The target is a zinc finger protein from Bacillota, and the binder is a nanobody.

Target sequence: MESKKFICIGCPKGCSLEVQHHEKKIHEISGYNCKIGLKYAETEFTEPKRTITTTVKLKSGLLPFVPVKTRDPVNKEKMFEVMNVIRKLEIESPVKVGDIVVSNIAGTGVDLVCTRNIKRVS

Starting nanobody, with residues numbered sequentially along the chain: QVQLQESGGGLVQAGGSLRLSCAASGSSVSRNEVTWYRQAPGKQREWVATMLPSGQPLYASSVEGRFTLSRDNAKNTVYLQMNSLKPEDTAVYYCNLYERYESYWGQGTQVTVSS

Here is the predicted structure of the unmutated complex.
Amino acid sequence: MESKKFICIGCPKGCSLEVQHHEKKIHEISGYNCKIGLKYAETEFTEPKRTITTTVKLKSGLLPFVPVKTRDPVNKEKMFEVMNVIRKLEIESPVKVGDIVVSNIAGTGVDLVCTRNIKRVS
Amino acid sequence: QVQLQESGGGLVQAGGSLRLSCAASGSSVSRNEVTWYRQAPGKQREWVATMLPSGQPLYASSVEGRFTLSRDNAKNTVYLQMNSLKPEDTAVYYCNLYERYESYWGQGTQVTVSS
Repeated sequence: MESKKFICIGCPKGCSLEVQHHEKKIHEISGYNCKIGLKYAETEFTEPKRTITTTVKLKSGLLPFVPVKTRDPVNKEKMFEVMNVIRKLEIESPVKVGDIVVSNIAGTGVDLVCTRNIKRVS
Repeated sequence: QVQLQESGGGLVQAGGSLRLSCAASGSSVSRNEVTWYRQAPGKQREWVATMLPSGQPLYASSVEGRFTLSRDNAKNTVYLQMNSLKPEDTAVYYCNLYERYESYWGQGTQVTVSS
């Protein structure tokens, strides 16, 4: 029995949802306060998701780009929108592993984070 | 305590314009991400645009070219200029400020675009 957690974006409360499952079969959904939250958890679990790993332009860094990834997988259908956002990003050095570049990128509920420390050029 | 107040919503004809405001207190719009979301009845909340602390705006593809973010740091306010409005833009628009892994939400402002 496995557990997967979501943050519901379907209402202002932002409920923390948990789906208990075995492989692709949902056993239990908890943490919701309304039908919208329940439906959100079911939809997020059944839709294919992918982790995005790429680079973002870095100003005044020892390297001109910093590797980044989505903290968790994002819906496959949102990948184009996420990549369009990423292509336009330019962030300031220095950066450290785990630094949030953009929170909730393109409304996916997932943060984009740095995966390398890069110092500023003097 | 962080508080956000949206304003500027209303009824407008298709093709018209509105400017939404998100005024913040208890936190700085210049140091934190400020994001506009919208939610139409019966639909999931949709990302619209984000103002990064750097001042770089990011837009959803559905609004790019029509909506423009701006920021007035002296008034601690982020603006969303909405031009060429379509009936599909009808929704309650919410402002969100993200600080230290916490989201703060305003109450929302209704935008209605008639055909």

Both the structures and the binding outcomes described here are computed predictions, and none has been measured.

Step 1 makes the swaps E33Q/E102R. In this variant, recognition of the target is predicted to improve over the parent, here the starting design. E33, in CDR1, packs on target V102 and S103 and hydrogen-bonds to both the backbone and the side chain of S103. Q33 keeps the bond to the S103 backbone and the packing on S103, but loses the rest. Residue 102, in CDR3, has no steady target contact before or after. The contacts, fewer than before, don't explain the gain, and the two swaps aren't separated. Both are carried forward.

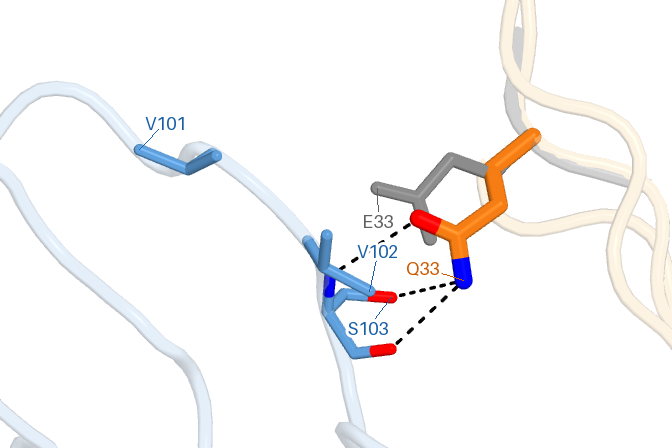
Close-up of E33Q, with the old side chain in gray, the new one in orange and target residues V101, V102 and S103 in blue. Here and below, any dashes link polar atoms that lie close in one sampled model; the discussion ignores those that don't recur across predictions.

Step 2 makes the swaps Q33E/Y98A. Relative to the parent, binding is predicted to deteriorate greatly. E33 regains its packing on V102 and its second hydrogen bond to S103. In CDR3, Y98 had packed on S103, and A98 makes only marginal contact there. Elsewhere, binder Q56 loses its bond to the backbone of E90, and Y101 no longer packs on I100. Alanine is probably too small to replace the tyrosine ring, though the paired swap leaves this unproven. The parent stays as it was.

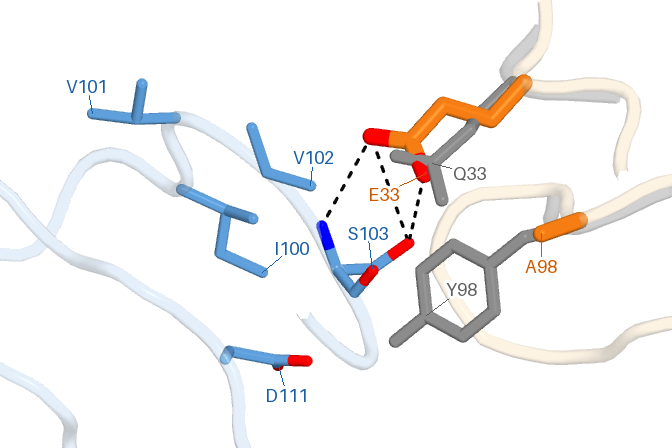
Close-up of Q33E and Y98A, with target residues I100, V101, V102, S103 and D111.

Step 3 makes the swaps L52Y/Q56Y, both in CDR2. The computed result is much weaker binding to the target. In the parent, L52 lightly touches L89, V101 and V102, while the side chain of Q56 hydrogen-bonds to the backbone of K88 and E90. With two tyrosines, the model settles on no reliable placement, so no new contacts can be read. Two bulky rings may be more than this part of the interface can hold. The parent is kept.

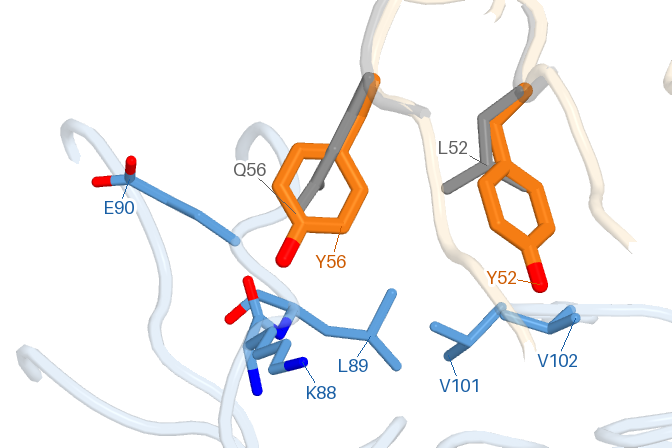
Close-up of L52Y and Q56Y laid onto the earlier design's pose, with target residues K88, L89, E90, V101 and V102.

Step 4 makes the swaps Q56F/L58Y. Predicted target affinity is far lower than the parent's. Q56 gives up a side chain that bonds to the backbone of K88 and E90. L58, also in CDR2, gives up one that packs on V85, L89 and V102, a wholly aliphatic patch. The variant's position on the target is again unresolved. Tyrosine is larger and more polar than leucine, which may suit that patch poorly, but F56 arrives at the same time and could share the blame. Neither swap is kept.

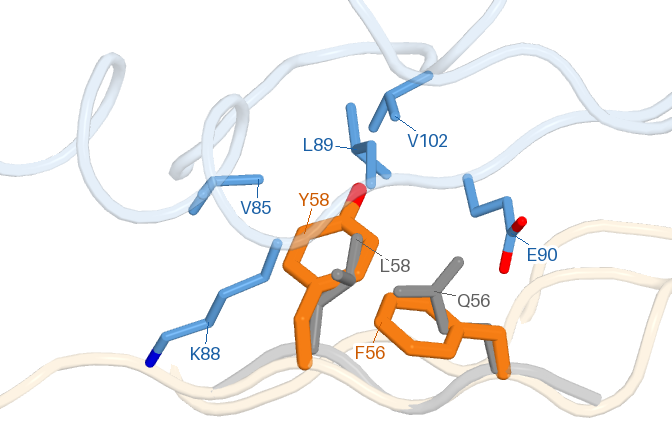
Close-up of Q56F and L58Y laid onto the earlier design's pose, with target residues V85, K88, L89, E90 and V102.

Step 5 makes the swaps Q56I/Y98N. In this variant, recognition of the target is predicted to be much poorer than in the parent. Isoleucine cannot make the side-chain hydrogen bonds that Q56 makes to the backbone of K88 and E90, and asparagine has no ring to replace the one Y98 packs on S103. The prediction gives no dependable pose. Losing both features together is a plausible cause, but their shares cannot be told apart. The parent carries on.

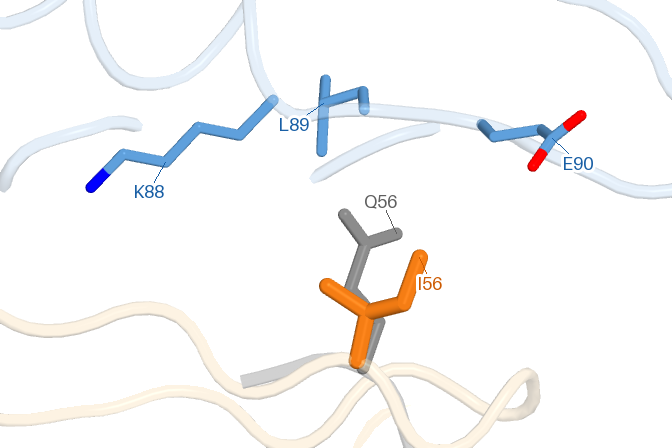
Close-up of Q56I, with target residues K88, L89 and E90.

Step 6 makes the swaps L52I/Q56F. Relative to the parent, binding is predicted to persist essentially unchanged. I52 remains a light contact, now reaching E90 and I91 as well as L89, V101 and V102. F56 trades the hydrogen bonds of Q56 for packing on K88, L89 and E90. Hydrophobic contact may make up for the lost polar contact here. The result also shows that F56 can be tolerated, at least beside I52, which casts more suspicion on L58Y in step 4. With no gain, the parent stays.

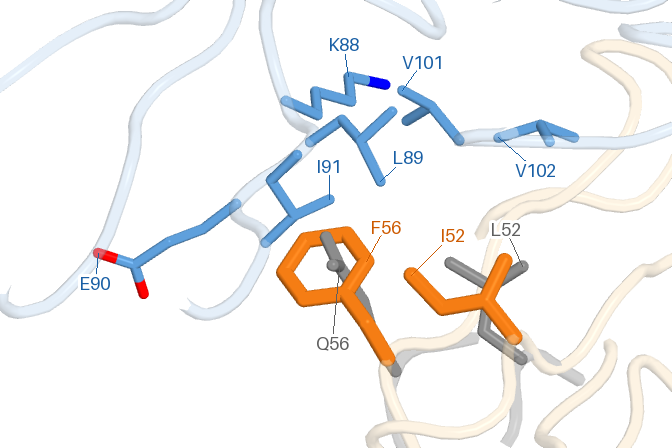
Close-up of L52I and Q56F, with target residues K88, L89, E90, I91, V101 and V102.

Step 7 makes the swaps L52F/Y101T. The computed result is much weaker binding to the target. L52 has only light contact with L89, V101 and V102, whereas Y101, in CDR3, packs on I100. No trustworthy pose emerges for the variant. Threonine is small and lacks the aromatic surface that tyrosine offers I100, a likely weakness, but the larger F52 may matter just as much. Neither swap is carried forward.

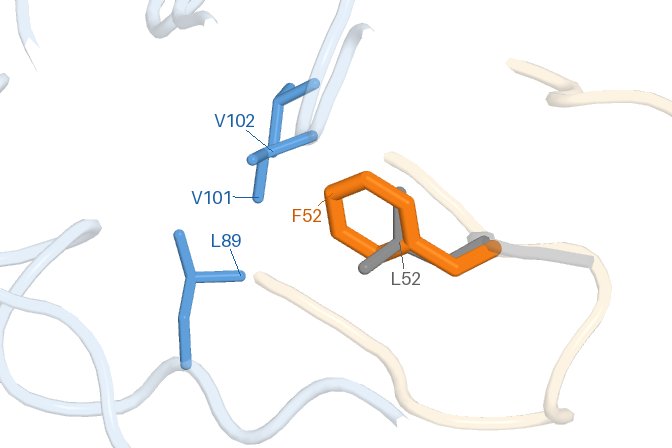
Close-up of L52F laid onto the earlier design's pose, with target residues L89, V101 and V102.

Step 8 makes the swaps L58A/Y98L. Predicted target affinity is far lower than the parent's. L58 packs on V85, L89 and V102, and Y98 packs on S103. Their replacements cannot be placed on the target with confidence. Alanine offers much less hydrophobic surface than leucine, and leucine at 98 is not aromatic, so both ends of the contact may be weakened. The pair does not show which loss counts for more. The parent remains.

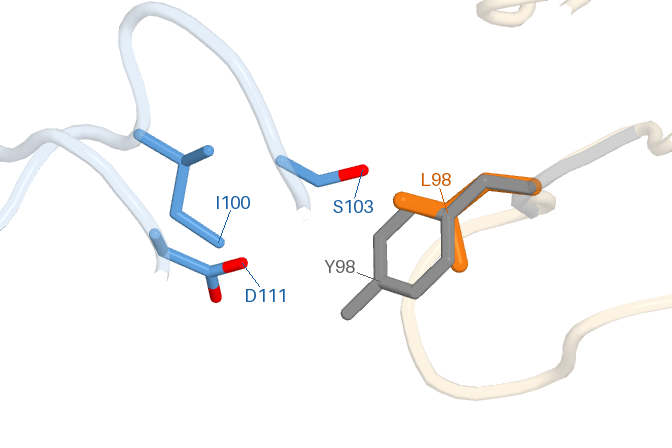
Close-up of Y98L laid onto the earlier design's pose, with target residues I100, S103 and D111.

Step 9 makes the swaps Y98F/S103N, both in CDR3. In this variant, recognition of the target is predicted to improve over the parent. Y98 packs on target S103, while F98 packs on both S103 and I100. Binder residue 103 has no steady target contact as serine or as asparagine. Phenylalanine keeps the ring and drops the polar hydroxyl, which plausibly suits the hydrophobic I100, although N103 has not been tested apart. Both swaps are carried forward, giving a parent with Q33, F98, R102 and N103.

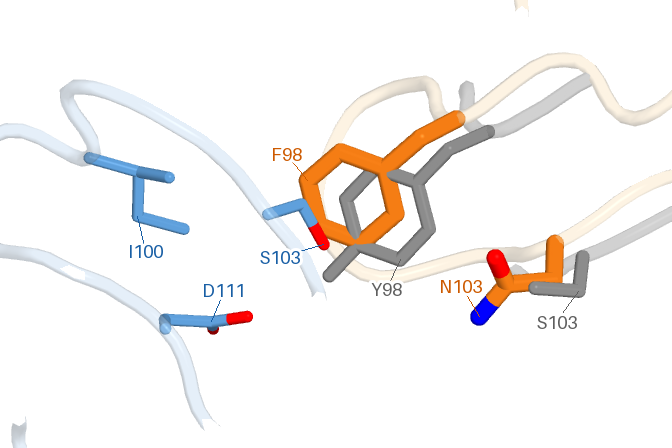
Close-up of Y98F and S103N, with target residues I100, S103 and D111.

Step 10 makes the swaps L52P/L58M. Relative to the parent, binding is predicted to deteriorate greatly. In the new parent, L52 packs on V102, and L58 still packs on V85, L89 and V102. The model finds no secure pose for the variant. Methionine is hydrophobic too, so a loss of greasy character at 58 is not an obvious cause. Proline, which restricts the backbone, may disturb CDR2, but this remains a guess. The parent is unchanged.

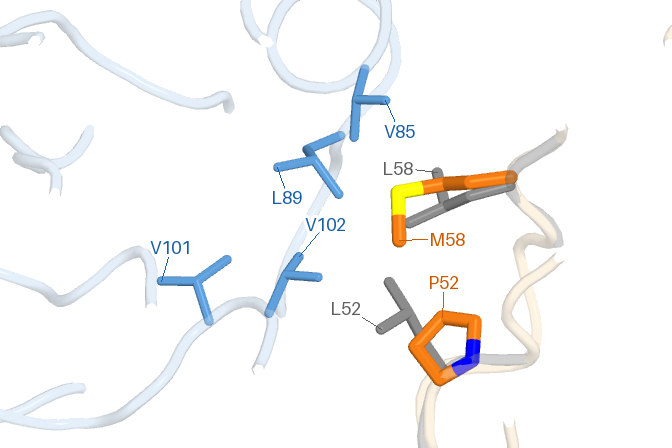
Close-up of L52P and L58M laid onto the earlier design's pose, with target residues V85, L89, V101 and V102.

Step 11 makes the swaps Q33K/Q56Y. The computed result is much weaker binding to the target. Q33 bonds to the backbone of S103 and packs on that residue; Q56 bonds to the backbone of K88 and E90 and now also packs on L89. Once both are replaced, the binding pose is no longer defined. Lysine brings a positive charge and tyrosine a bulky ring, and either could upset these neutral, polar contacts. Neither swap is kept.

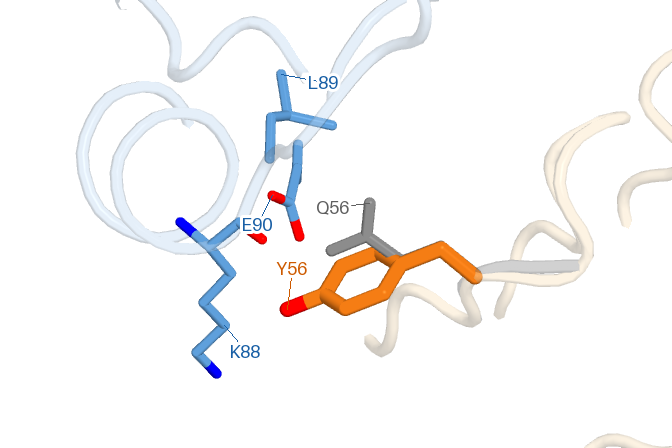
Close-up of Q56Y laid onto the earlier design's pose, with target residues K88, L89 and E90.

Step 12 makes the swaps L52F/L58M. Predicted target affinity is far lower than the parent's. Both leucines pack on V102, and L58 also covers V85 and L89. Although both replacements are hydrophobic, the model cannot fix the variant's pose. Size and shape therefore seem to matter here as well as greasiness, but the pairing hides which position is the stricter. The parent stays in place.

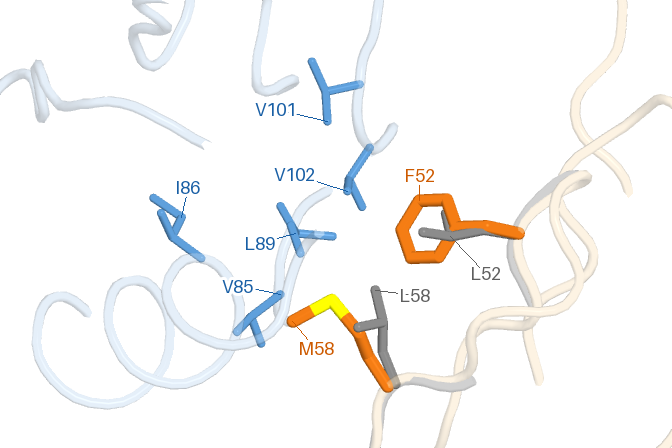
Close-up of L52F and L58M laid onto the earlier design's pose, with target residues V85, I86, L89, V101 and V102.

Step 13 makes the swaps L52N/L58S. In this variant, recognition of the target is predicted to be much poorer than in the parent. The leucine packing on V85, L89 and V102 is exchanged for two smaller, polar side chains, and the predicted complex has no reliable arrangement. Polar groups are a poor match for valine and leucine, a reasonable explanation for the pair as a whole. The parent goes on unaltered.

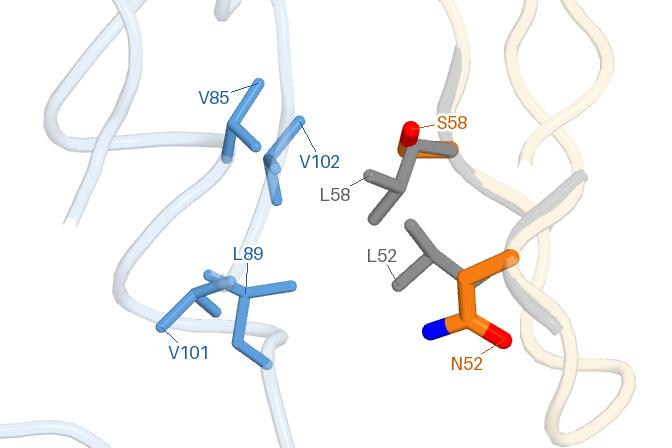
Close-up of L52N and L58S laid onto the earlier design's pose, with target residues V85, L89, V101 and V102.

Step 14 makes the swaps Q33R/Y101R. Relative to the parent, binding is predicted to deteriorate greatly. Q33 gives up its contacts with S103, and Y101 its packing on I100. No credible pose is found. An arginine facing I100 would put a charge where an aromatic ring had met a hydrophobic side chain, which may be costly; the second arginine, at 33, could add to the harm. Both swaps are dropped.

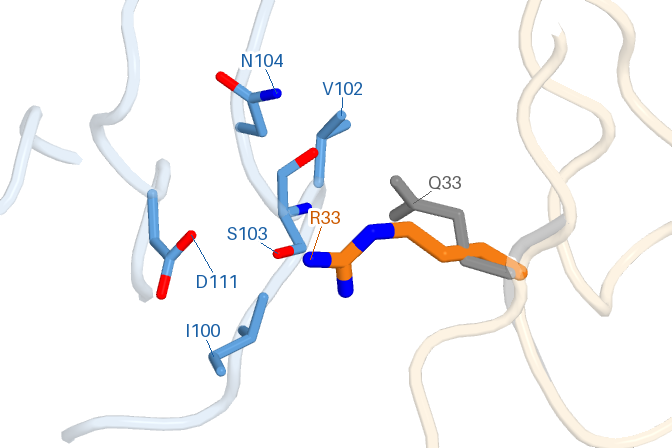
Close-up of Q33R laid onto the earlier design's pose, with target residues I100, V102, S103, N104 and D111.

Step 15 makes the swaps Y59R/Y101F. The computed result is weaker binding to the target, a plain loss rather than a large one. In CDR2, residue 59 only grazes E81, as tyrosine or as arginine. F101 packs on I100 just as Y101 does. The listed contacts are thus preserved and do not explain the drop, nor do they say which swap causes it. The parent is retained.

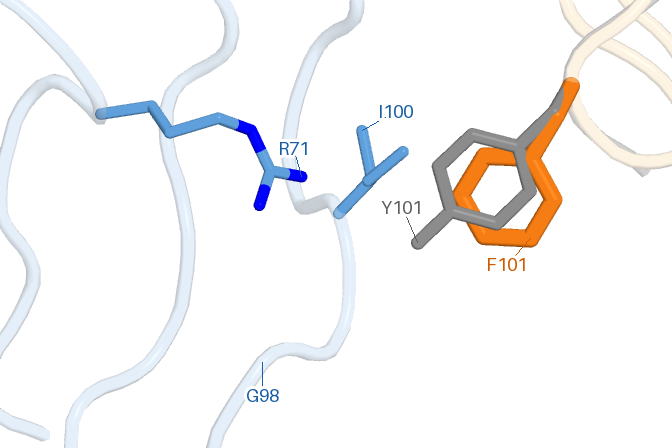
Close-up of Y101F, with target residues R71, G98 and I100.

Step 16 makes the swaps F98G/Y101T. Predicted target affinity is lower than the parent's, again by a plain margin. F98 packs on I100 and S103, and Y101 packs on I100; G98 and T101 have no steady contact with the target, and the whole pose shifts. Removing both rings probably takes away the hydrophobic hold of CDR3 on I100. The parent keeps its place.

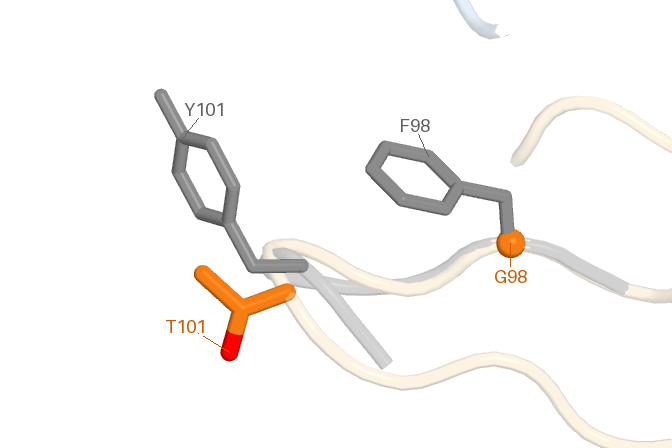
Close-up of F98G and Y101T, with the old binder laid onto the new pose and no target residue close enough to be drawn.

Step 17 makes the swaps L52V/F98L. In this variant, recognition of the target is predicted to be much poorer than in the parent. V52 is reduced to slight contact with L89 and V102, where L52 had packed on V102. L98 still packs on I100 but loses S103, and the pose shifts. Both new side chains are hydrophobic but smaller, so reduced surface may contribute. Neither is carried forward.

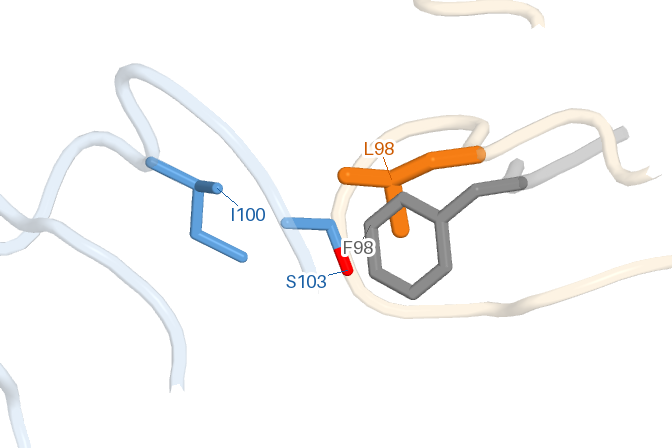
Close-up of F98L, with target residues I100 and S103.

Step 18 makes the swaps Q33L/Q56L. Relative to the parent, binding is predicted to deteriorate greatly. The two glutamines hydrogen-bond through their side chains to the target backbone, Q33 at S103 and Q56 at K88 and E90. Leucine can do neither, and the variant is left without a confident placement. Losing both polar anchors at once is a likely cause, although step 6 shows that the one at 56 can be given up in another setting. The parent stands.

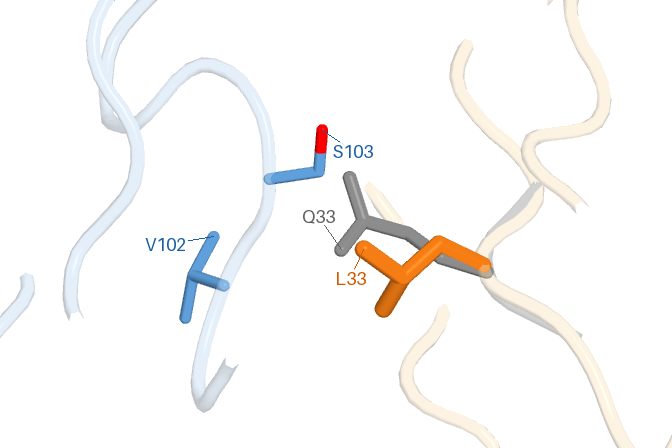
Close-up of Q33L laid onto the earlier design's pose, with target residues V102 and S103.

The best design is therefore the one from step 9, which carries E33Q, Y98F, E102R and S103N. Its predicted binding is far better than the starting design's, and its modelled interface is held with moderate confidence.

Best design: QVQLQESGGGLVQAGGSLRLSCAASGSSVSRNQVTWYRQAPGKQREWVATMLPSGQPLYASSVEGRFTLSRDNAKNTVYLQMNSLKPEDTAVYYCNLFERYRNYWGQGTQVTVSS

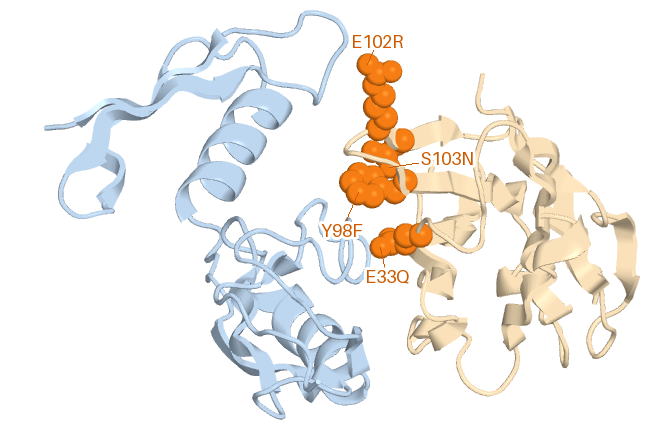
The whole final complex, with the target in pale blue, the binder in pale orange and the side chains that differ from the start as orange spheres.

What this target wants, so far as the predictions show, is a greasy center with polar contacts around it. At binder position 58, they favor leucine against V85, L89 and V102: tyrosine, alanine, methionine and serine all accompany large losses, though always with a second swap. Position 52 favors a medium-sized aliphatic side chain. Isoleucine is tolerated beside F56, while variants with tyrosine, phenylalanine, proline, asparagine or valine fare much worse.

At 98, an aromatic side chain is favored against I100 and S103, with phenylalanine in the best design; alanine, asparagine, leucine and glycine all appear in weaker variants. Tyrosine at 101 also packs on I100 and is best kept, since threonine, arginine and even phenylalanine come with losses, none tested alone.

At 33, neutral glutamine is favored for its bond to the S103 backbone. Lysine, arginine and leucine appear only in much weaker variants, and glutamate, which served in the starting design, fails on its return beside A98. At 56, glutamine is the safe choice for reaching the backbone of K88 and E90. Phenylalanine can stand in beside I52, but tyrosine, isoleucine and leucine come with large losses.

Several framework contacts were never varied, so their worth is inferred from the model alone: W47 packing on E81, V85, A106 and G107, Y37 bonding to N104, S61 bonding to E81 through both backbone and side chain, and E64 forming a salt bridge with K88. Keeping them is the cautious course. The predictions advise against polar or undersized side chains over the valine and leucine patch, charge facing I100, and the loss of both CDR3 rings. What R102 and N103 contribute remains open, as neither touches the target steadily or was tested alone.